Q: The target is a bacterial putative restriction endonuclease domain-containing protein.

Target sequence: MSTTTAPASTKSRTPTADDLIAMPDDGVRRELIRGELRETPMTRRNRSHSGVEANIAYLLKGWLDRQPEPRGRVHSGEAGFRIRQEPETFVGIDVAYAPPELIAATDPGRPYYDGPPALAVEILSPSDTHEDLVEKIALYLEAGVVVWEVDPDFRTIRVHRPGEEPVMHNVRQRLGGDPYLPGFDESVSRFFE

Starting minibinder: SIEEELEYYLKKAEKLKDKFLENDDDDDDDDEEIKKEMREVYKKFLELFDENIGDSNSGKSWYIIDKFRYLYRFIVKKDR

Co-folded model of the target and the binder:
């Protein structure tokens, strides 16, 4: 069932994160990438992806519980972040660490974070396109976000840090989080158990 | 060498991409056969990588793996 209202929508302002939040749930995942609306069908995560997501959230939460106050928050399940306002960029992140300063900077009534996380974890799935992943990592790095690119098939973590060459870690190695996750240190194998 | 073996499967994936692009017609049966072949090649590539995980941590191996991974998604992504 389609409605053609293209002439009216071409005069509209670019959608905002608030516009996306206000839309009815219709089974479409919506993000804003540099001011452009991106729509994809919502798909069921395969069990490898969801298991790795749970492992990473668990390890990050364990790390968080050991941190001194004030603490940030660990999120999974495509928590929403407006990582840039102009042009508006609003994404869902598989697993993220929102540091205390981001929490303090976000209006308490807002259902998404108004700023970039300290860490964005992106877990690869067969449905992801190469172009979309490269574009999203670039957005994160421009915003100063550290990215863990996690491959469940190859059981690897590629760490992207702003201004640095990425570093690959495999299951025989440990992953440290200094300085962006102070004191985090875990065997990579635990991510993929 | 592990890089030579990985490169062998990368070349097979590249040939499958070429065949996939040559299918200008909407022949779903030919496309599905190419996707099935790509899934078979992908399984063998993963087995080779898993058997040699410590050896495959070189810069060239990661380039081959990245390229292979993206070829797989390019050919098979329409299954979504």

A: All structures and binding effects here are computed predictions, not measurements.

Q: Is it true that Phe45Tyr in the binder leaves binding unaffected?

A: Yes, predicted binding is essentially unaffected. Either ring, on the binder's second helix, rests against target Phe154. The pose shifts, but the hydroxyl finds no partner, and the starting design stays.

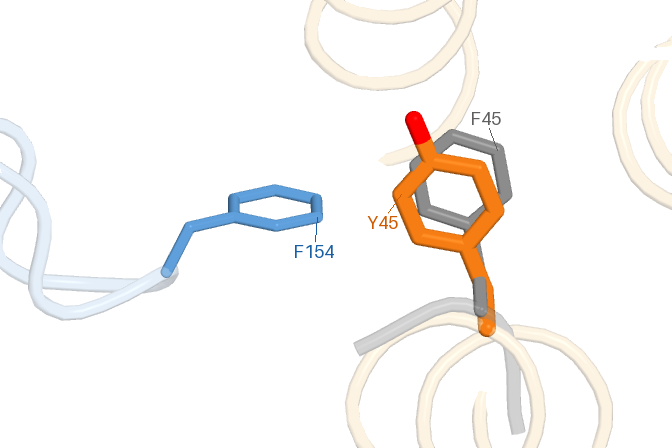
Phe45Tyr by target Phe154, with the old binder overlaid on the new pose, the old side chain gray, the new orange and target residues blue. Only one of the repeated predictions is pictured each time, with dashes for its possible hydrogen bonds; only those that persist from model to model count as bonds in the text.

Q: Is Leu46Glu with Phe49Val and Arg80Tyr a gain or a loss?

A: A predicted loss, so it is dropped. Binder Leu46 and Phe49 cover target Phe154, while loop residue Arg80 has no stable contact. The variant cannot be placed reliably. Losing hydrophobic cover may hurt, but no replacement is isolated.

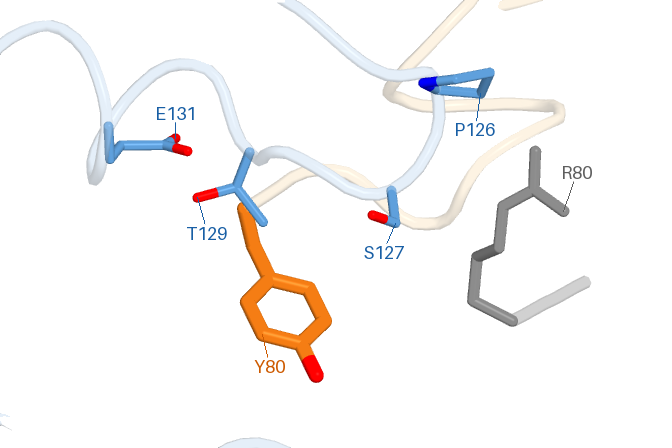
Arg80Tyr, overlaid on the earlier pose, with target Pro126, Ser127, Thr129 and Glu131.

Q: With Asp50Asn, Ile65Leu and Arg69Glu, would binding suffer?

A: Yes, it is expected to suffer, and the starting design remains. Binder Asp50 originally pairs with target Arg155; on the third helix, Ile65 meets target Phe154 and Arg69 pairs with target Glu149 and Asp151. The variant's pose is uncertain, though those acids would plausibly repel a glutamate.

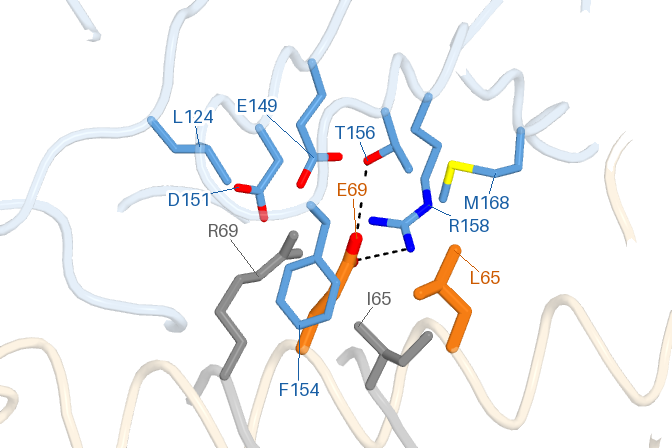
Arg69Glu and Ile65Leu with target Glu149, Asp151, Phe154 and Arg158.

Q: Do Phe45Leu, Tyr70Phe and Arg80Asp leave binding unchanged?

A: Essentially yes, by prediction, and none is kept. Binder Leu45 only grazes target Phe154, Phe70 loses tyrosine's contact with target His130, and position 80 stays unengaged. The weakened contacts seem to matter little here.

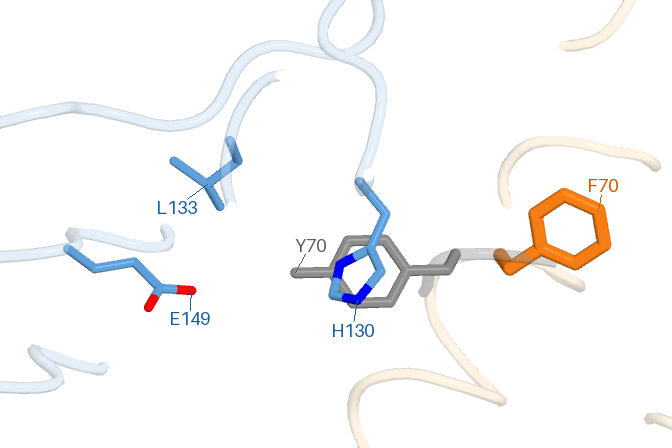
Tyr70Phe with target His130, Leu133 and Glu149.

Q: Does Trp62His come out as a gain or a loss?

A: A large predicted gain, making this the best design so far. On the third helix, tryptophan lies against target Thr156 and Met168. Histidine keeps Met168, reaches target Pro166 and hydrogen-bonds to target Arg158. Its smaller ring can accept a hydrogen bond, which may suit that arginine, although the pose also shifts.

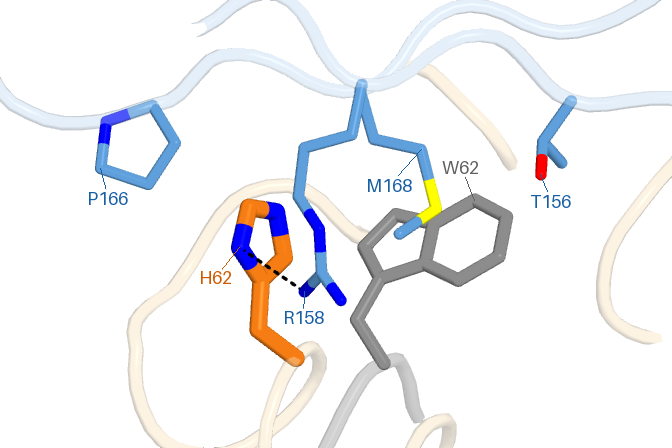
Trp62His with target Thr156, Arg158, Pro166 and Met168.

Q: If Glu51Asp, Asp66Thr and Arg69Lys were added, would binding suffer?

A: Yes, modelled binding falls, so they are discarded. Binder Asp51 gains a salt bridge to target Arg172, but Thr66 reduces the bridge with target Arg158 to a hydrogen bond. Lys69 holds target Asp151 without Glu149, and binder His62 loses its hydrogen bond. Eroding this network probably outweighs the new pair.

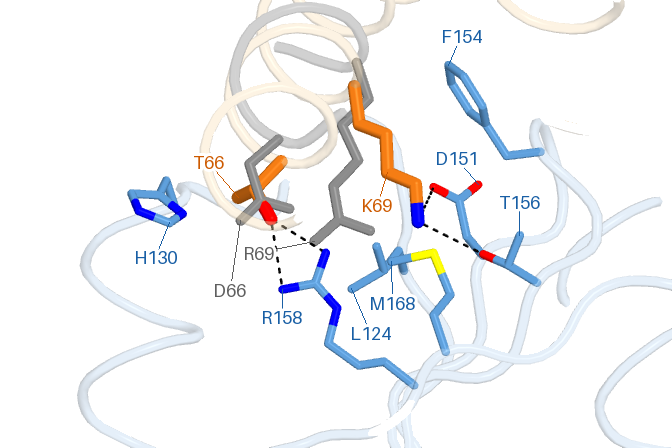
Arg69Lys and Asp66Thr with target Asp151, Phe154, Thr156 and Arg158.

Q: Is binding unaffected by Tyr42Phe, Leu46Tyr and Lys78Ile?

A: Yes, computed binding is about level, and they are not retained. Binder position 42 loses a hydrogen bond to target Asp153's backbone, while Tyr46 gains one to target Phe154's backbone, possibly an even trade. Loop position 78 gives up only a glancing touch on target Pro126.

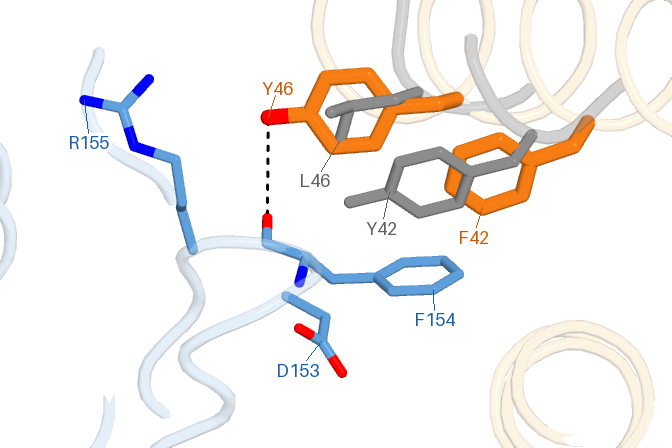
Leu46Tyr and Tyr42Phe with target Asp153, Phe154 and Arg155.

Q: Is Ile65Leu alone a gain or a loss?

A: Neither, as predicted, so isoleucine stays. It touches target Met168 in the current pose; the equally sized leucine also reaches target Phe154, without evident benefit.

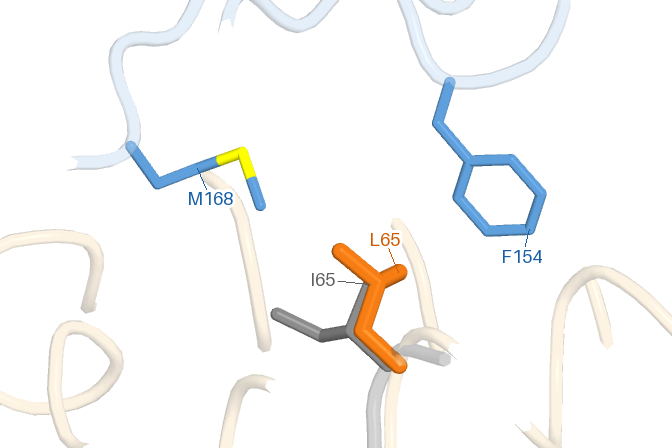
Ile65Leu with target Phe154 and Met168.

Q: Would binding suffer with Asp66Met?

A: Yes, the predicted drop is severe, so aspartate stays. Binder Asp66 touches target His130 and forms a salt bridge with target Arg158, despite target Glu149 nearby. Methionine yields no dependable pose, suggesting that the bridge is worth more than relief from the neighboring negative charge.

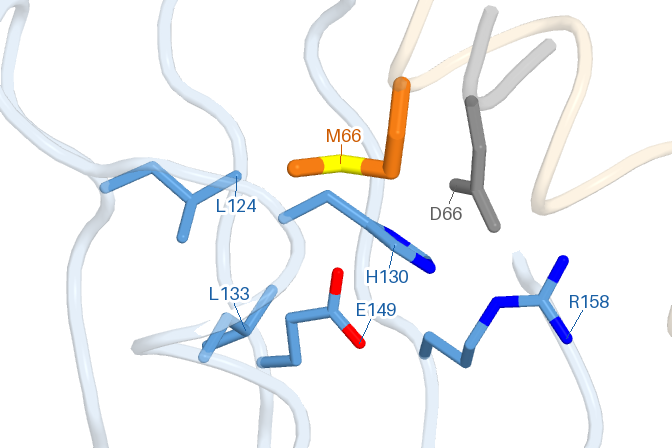
Asp66Met with target His130, Glu149 and Arg158.

Q: Is it true that Asn57Ser makes no difference?

A: No, binding is predicted to fall sharply, and it is rejected. From a binder loop, Asn57 lies along target Val167 and Met168 and hydrogen-bonds to the latter's backbone. Serine holds none of these contacts, probably being too short to reach that strand.

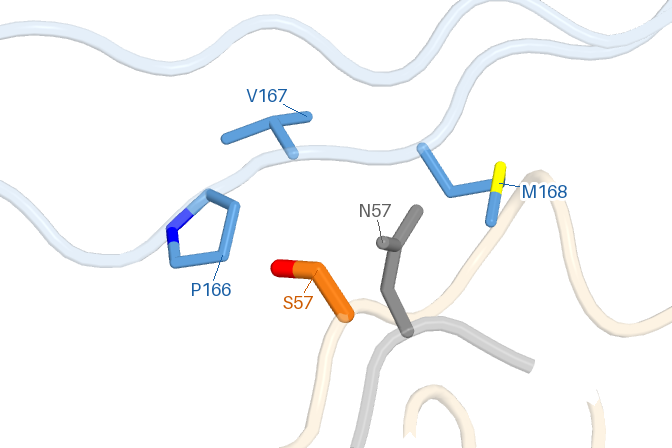
Asn57Ser with target Pro166, Val167 and Met168.

Q: Would you call Ile65Phe a gain or a loss?

A: A predicted gain, and it joins His62 in the best design so far. Where isoleucine meets only target Met168, phenylalanine also meets target Phe154. Leucine touches both without helping, so the benefit likely comes from the larger aromatic surface.

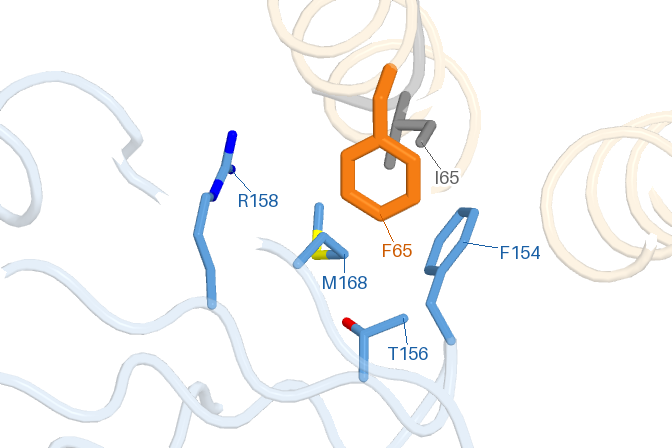
Ile65Phe with target Phe154, Thr156, Arg158 and Met168.

Q: If Leu46Val, Asn57Gln and Arg73Tyr were made, would binding suffer?

A: No, it is expected to improve, and all three carry forward. Binder Val46 still touches target Phe154, and Gln57 preserves asparagine's strand contacts. On the third helix, Tyr73 trades arginine's hydrogen bonds to the backbone of target Ser125, Pro126 and Asp128 for one to target Asp151, while resting against Pro126 and Asp153. That is the biggest change in contacts, but the credit belongs to the set.

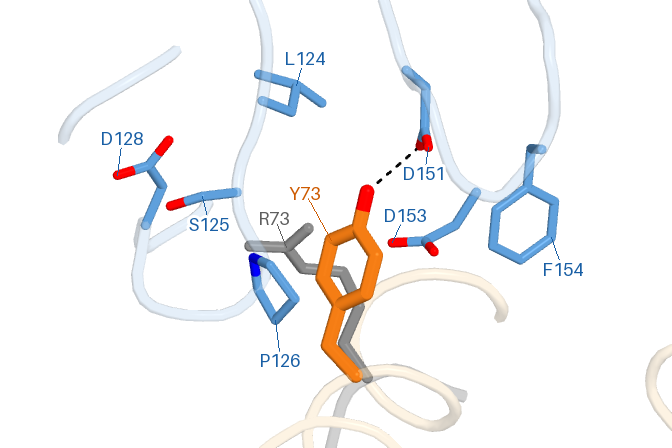
Arg73Tyr with target Ser125, Pro126, Asp128, Asp151 and Asp153.

Q: Does Tyr73Trp leave binding where it is?

A: Yes, roughly, in the prediction, so tyrosine stays. Tryptophan spreads onto target Leu124 and Ser125 and hydrogen-bonds to target Asp153 instead of Asp151. Either aromatic donor seems to serve.

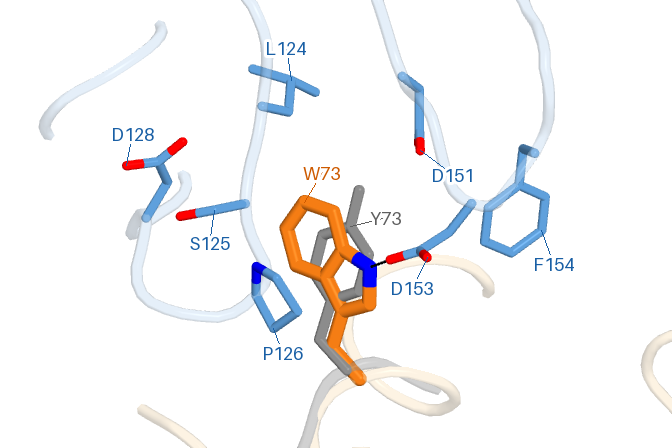
Tyr73Trp with target Leu124, Ser125, Pro126, Asp151 and Asp153.

Q: Is Arg69Phe a gain or a loss?

A: A heavy predicted loss, so arginine remains. The ring contacts target Leu124, Asp151 and Phe154 but cannot replace the salt bridges to target Glu149 and Asp151. These acids appear to need a positive partner.

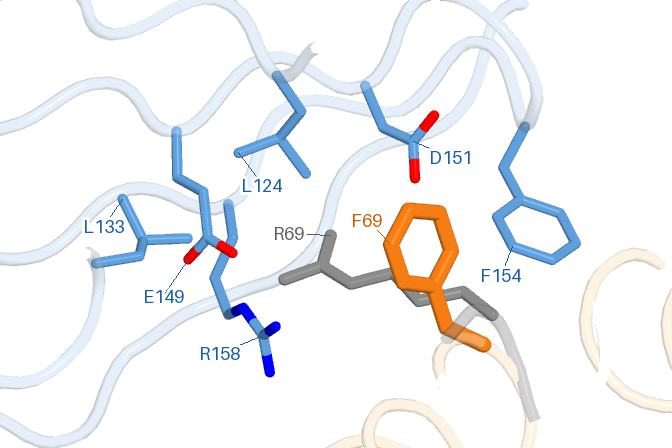
Arg69Phe with target Leu124, Glu149, Asp151 and Phe154.

Q: Would Lys77Tyr hurt binding?

A: No, modelled binding holds steady, and lysine is kept. Both residues, late in the third helix, touch target Pro126. Tyrosine replaces the salt bridge to target Asp153 with packing and a hydrogen bond, apparently a fair exchange.

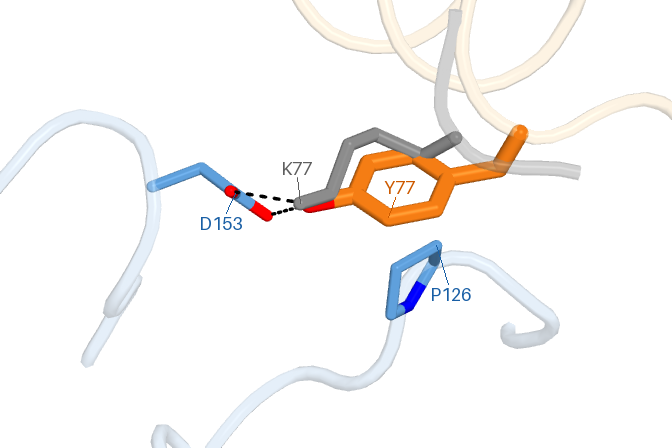
Lys77Tyr with target Pro126 and Asp153.

Q: Is it true that Gly59Lys leaves binding unaffected?

A: Yes, predicted binding hardly moves, and glycine stays. Lysine gives this unengaged third-helix position a salt bridge to target Glu165. The contacts do not explain why that brings no gain.

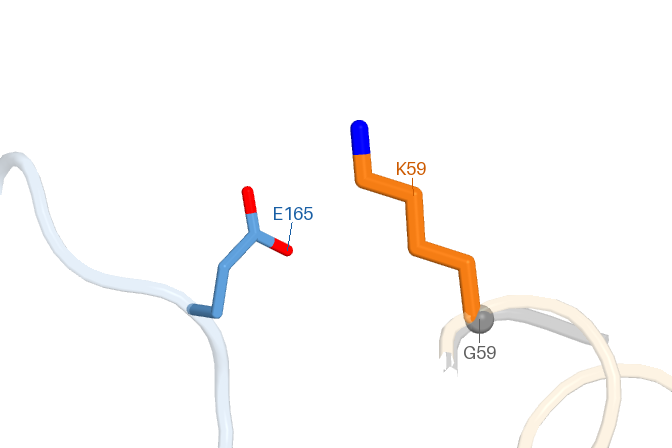
Gly59Lys with target Glu165.

Q: Which design is best overall?

A: The one carrying Leu46Val, Asn57Gln, Trp62His, Ile65Phe and Arg73Tyr. It is predicted to bind far better than the start, with a confidently modelled interface.

Its sequence: SIEEELEYYLKKAEKLKDKFLENDDDDDDDDEEIKKEMREVYKKFVELFDENIGDSQSGKSHYIFDKFRYLYYFIVKKDR

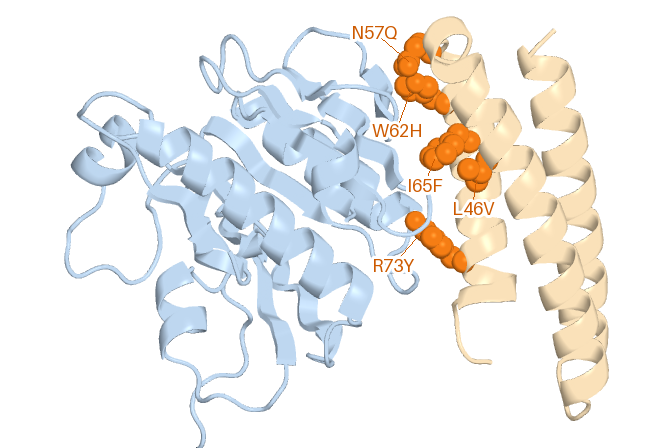
The final complex, with the target pale blue, the binder pale orange and side chains that differ from the start as orange spheres.

Q: What does this target want from a binder?

A: The predictions favor a polar network beside a hydrophobic patch. Binder Arg69 pairs with target Glu149 and Asp151, while binder Asp66 and His62 engage target Arg158. An aromatic ring at binder position 65 spans target Phe154 and Met168, with hydrophobic support from positions 46 and 49. They also favor an amide at 57 that reaches target Met168's backbone, and accept tyrosine or tryptophan at 73 against target Pro126. Binder positions 45, 59 and 77 tolerate the replacements tried.

They disfavor replacing the charges at 66 or 69 with hydrophobic side chains, shortening 57 to serine and keeping bulky tryptophan at 62. Less certainly, they argue against an acid at 46 or 69.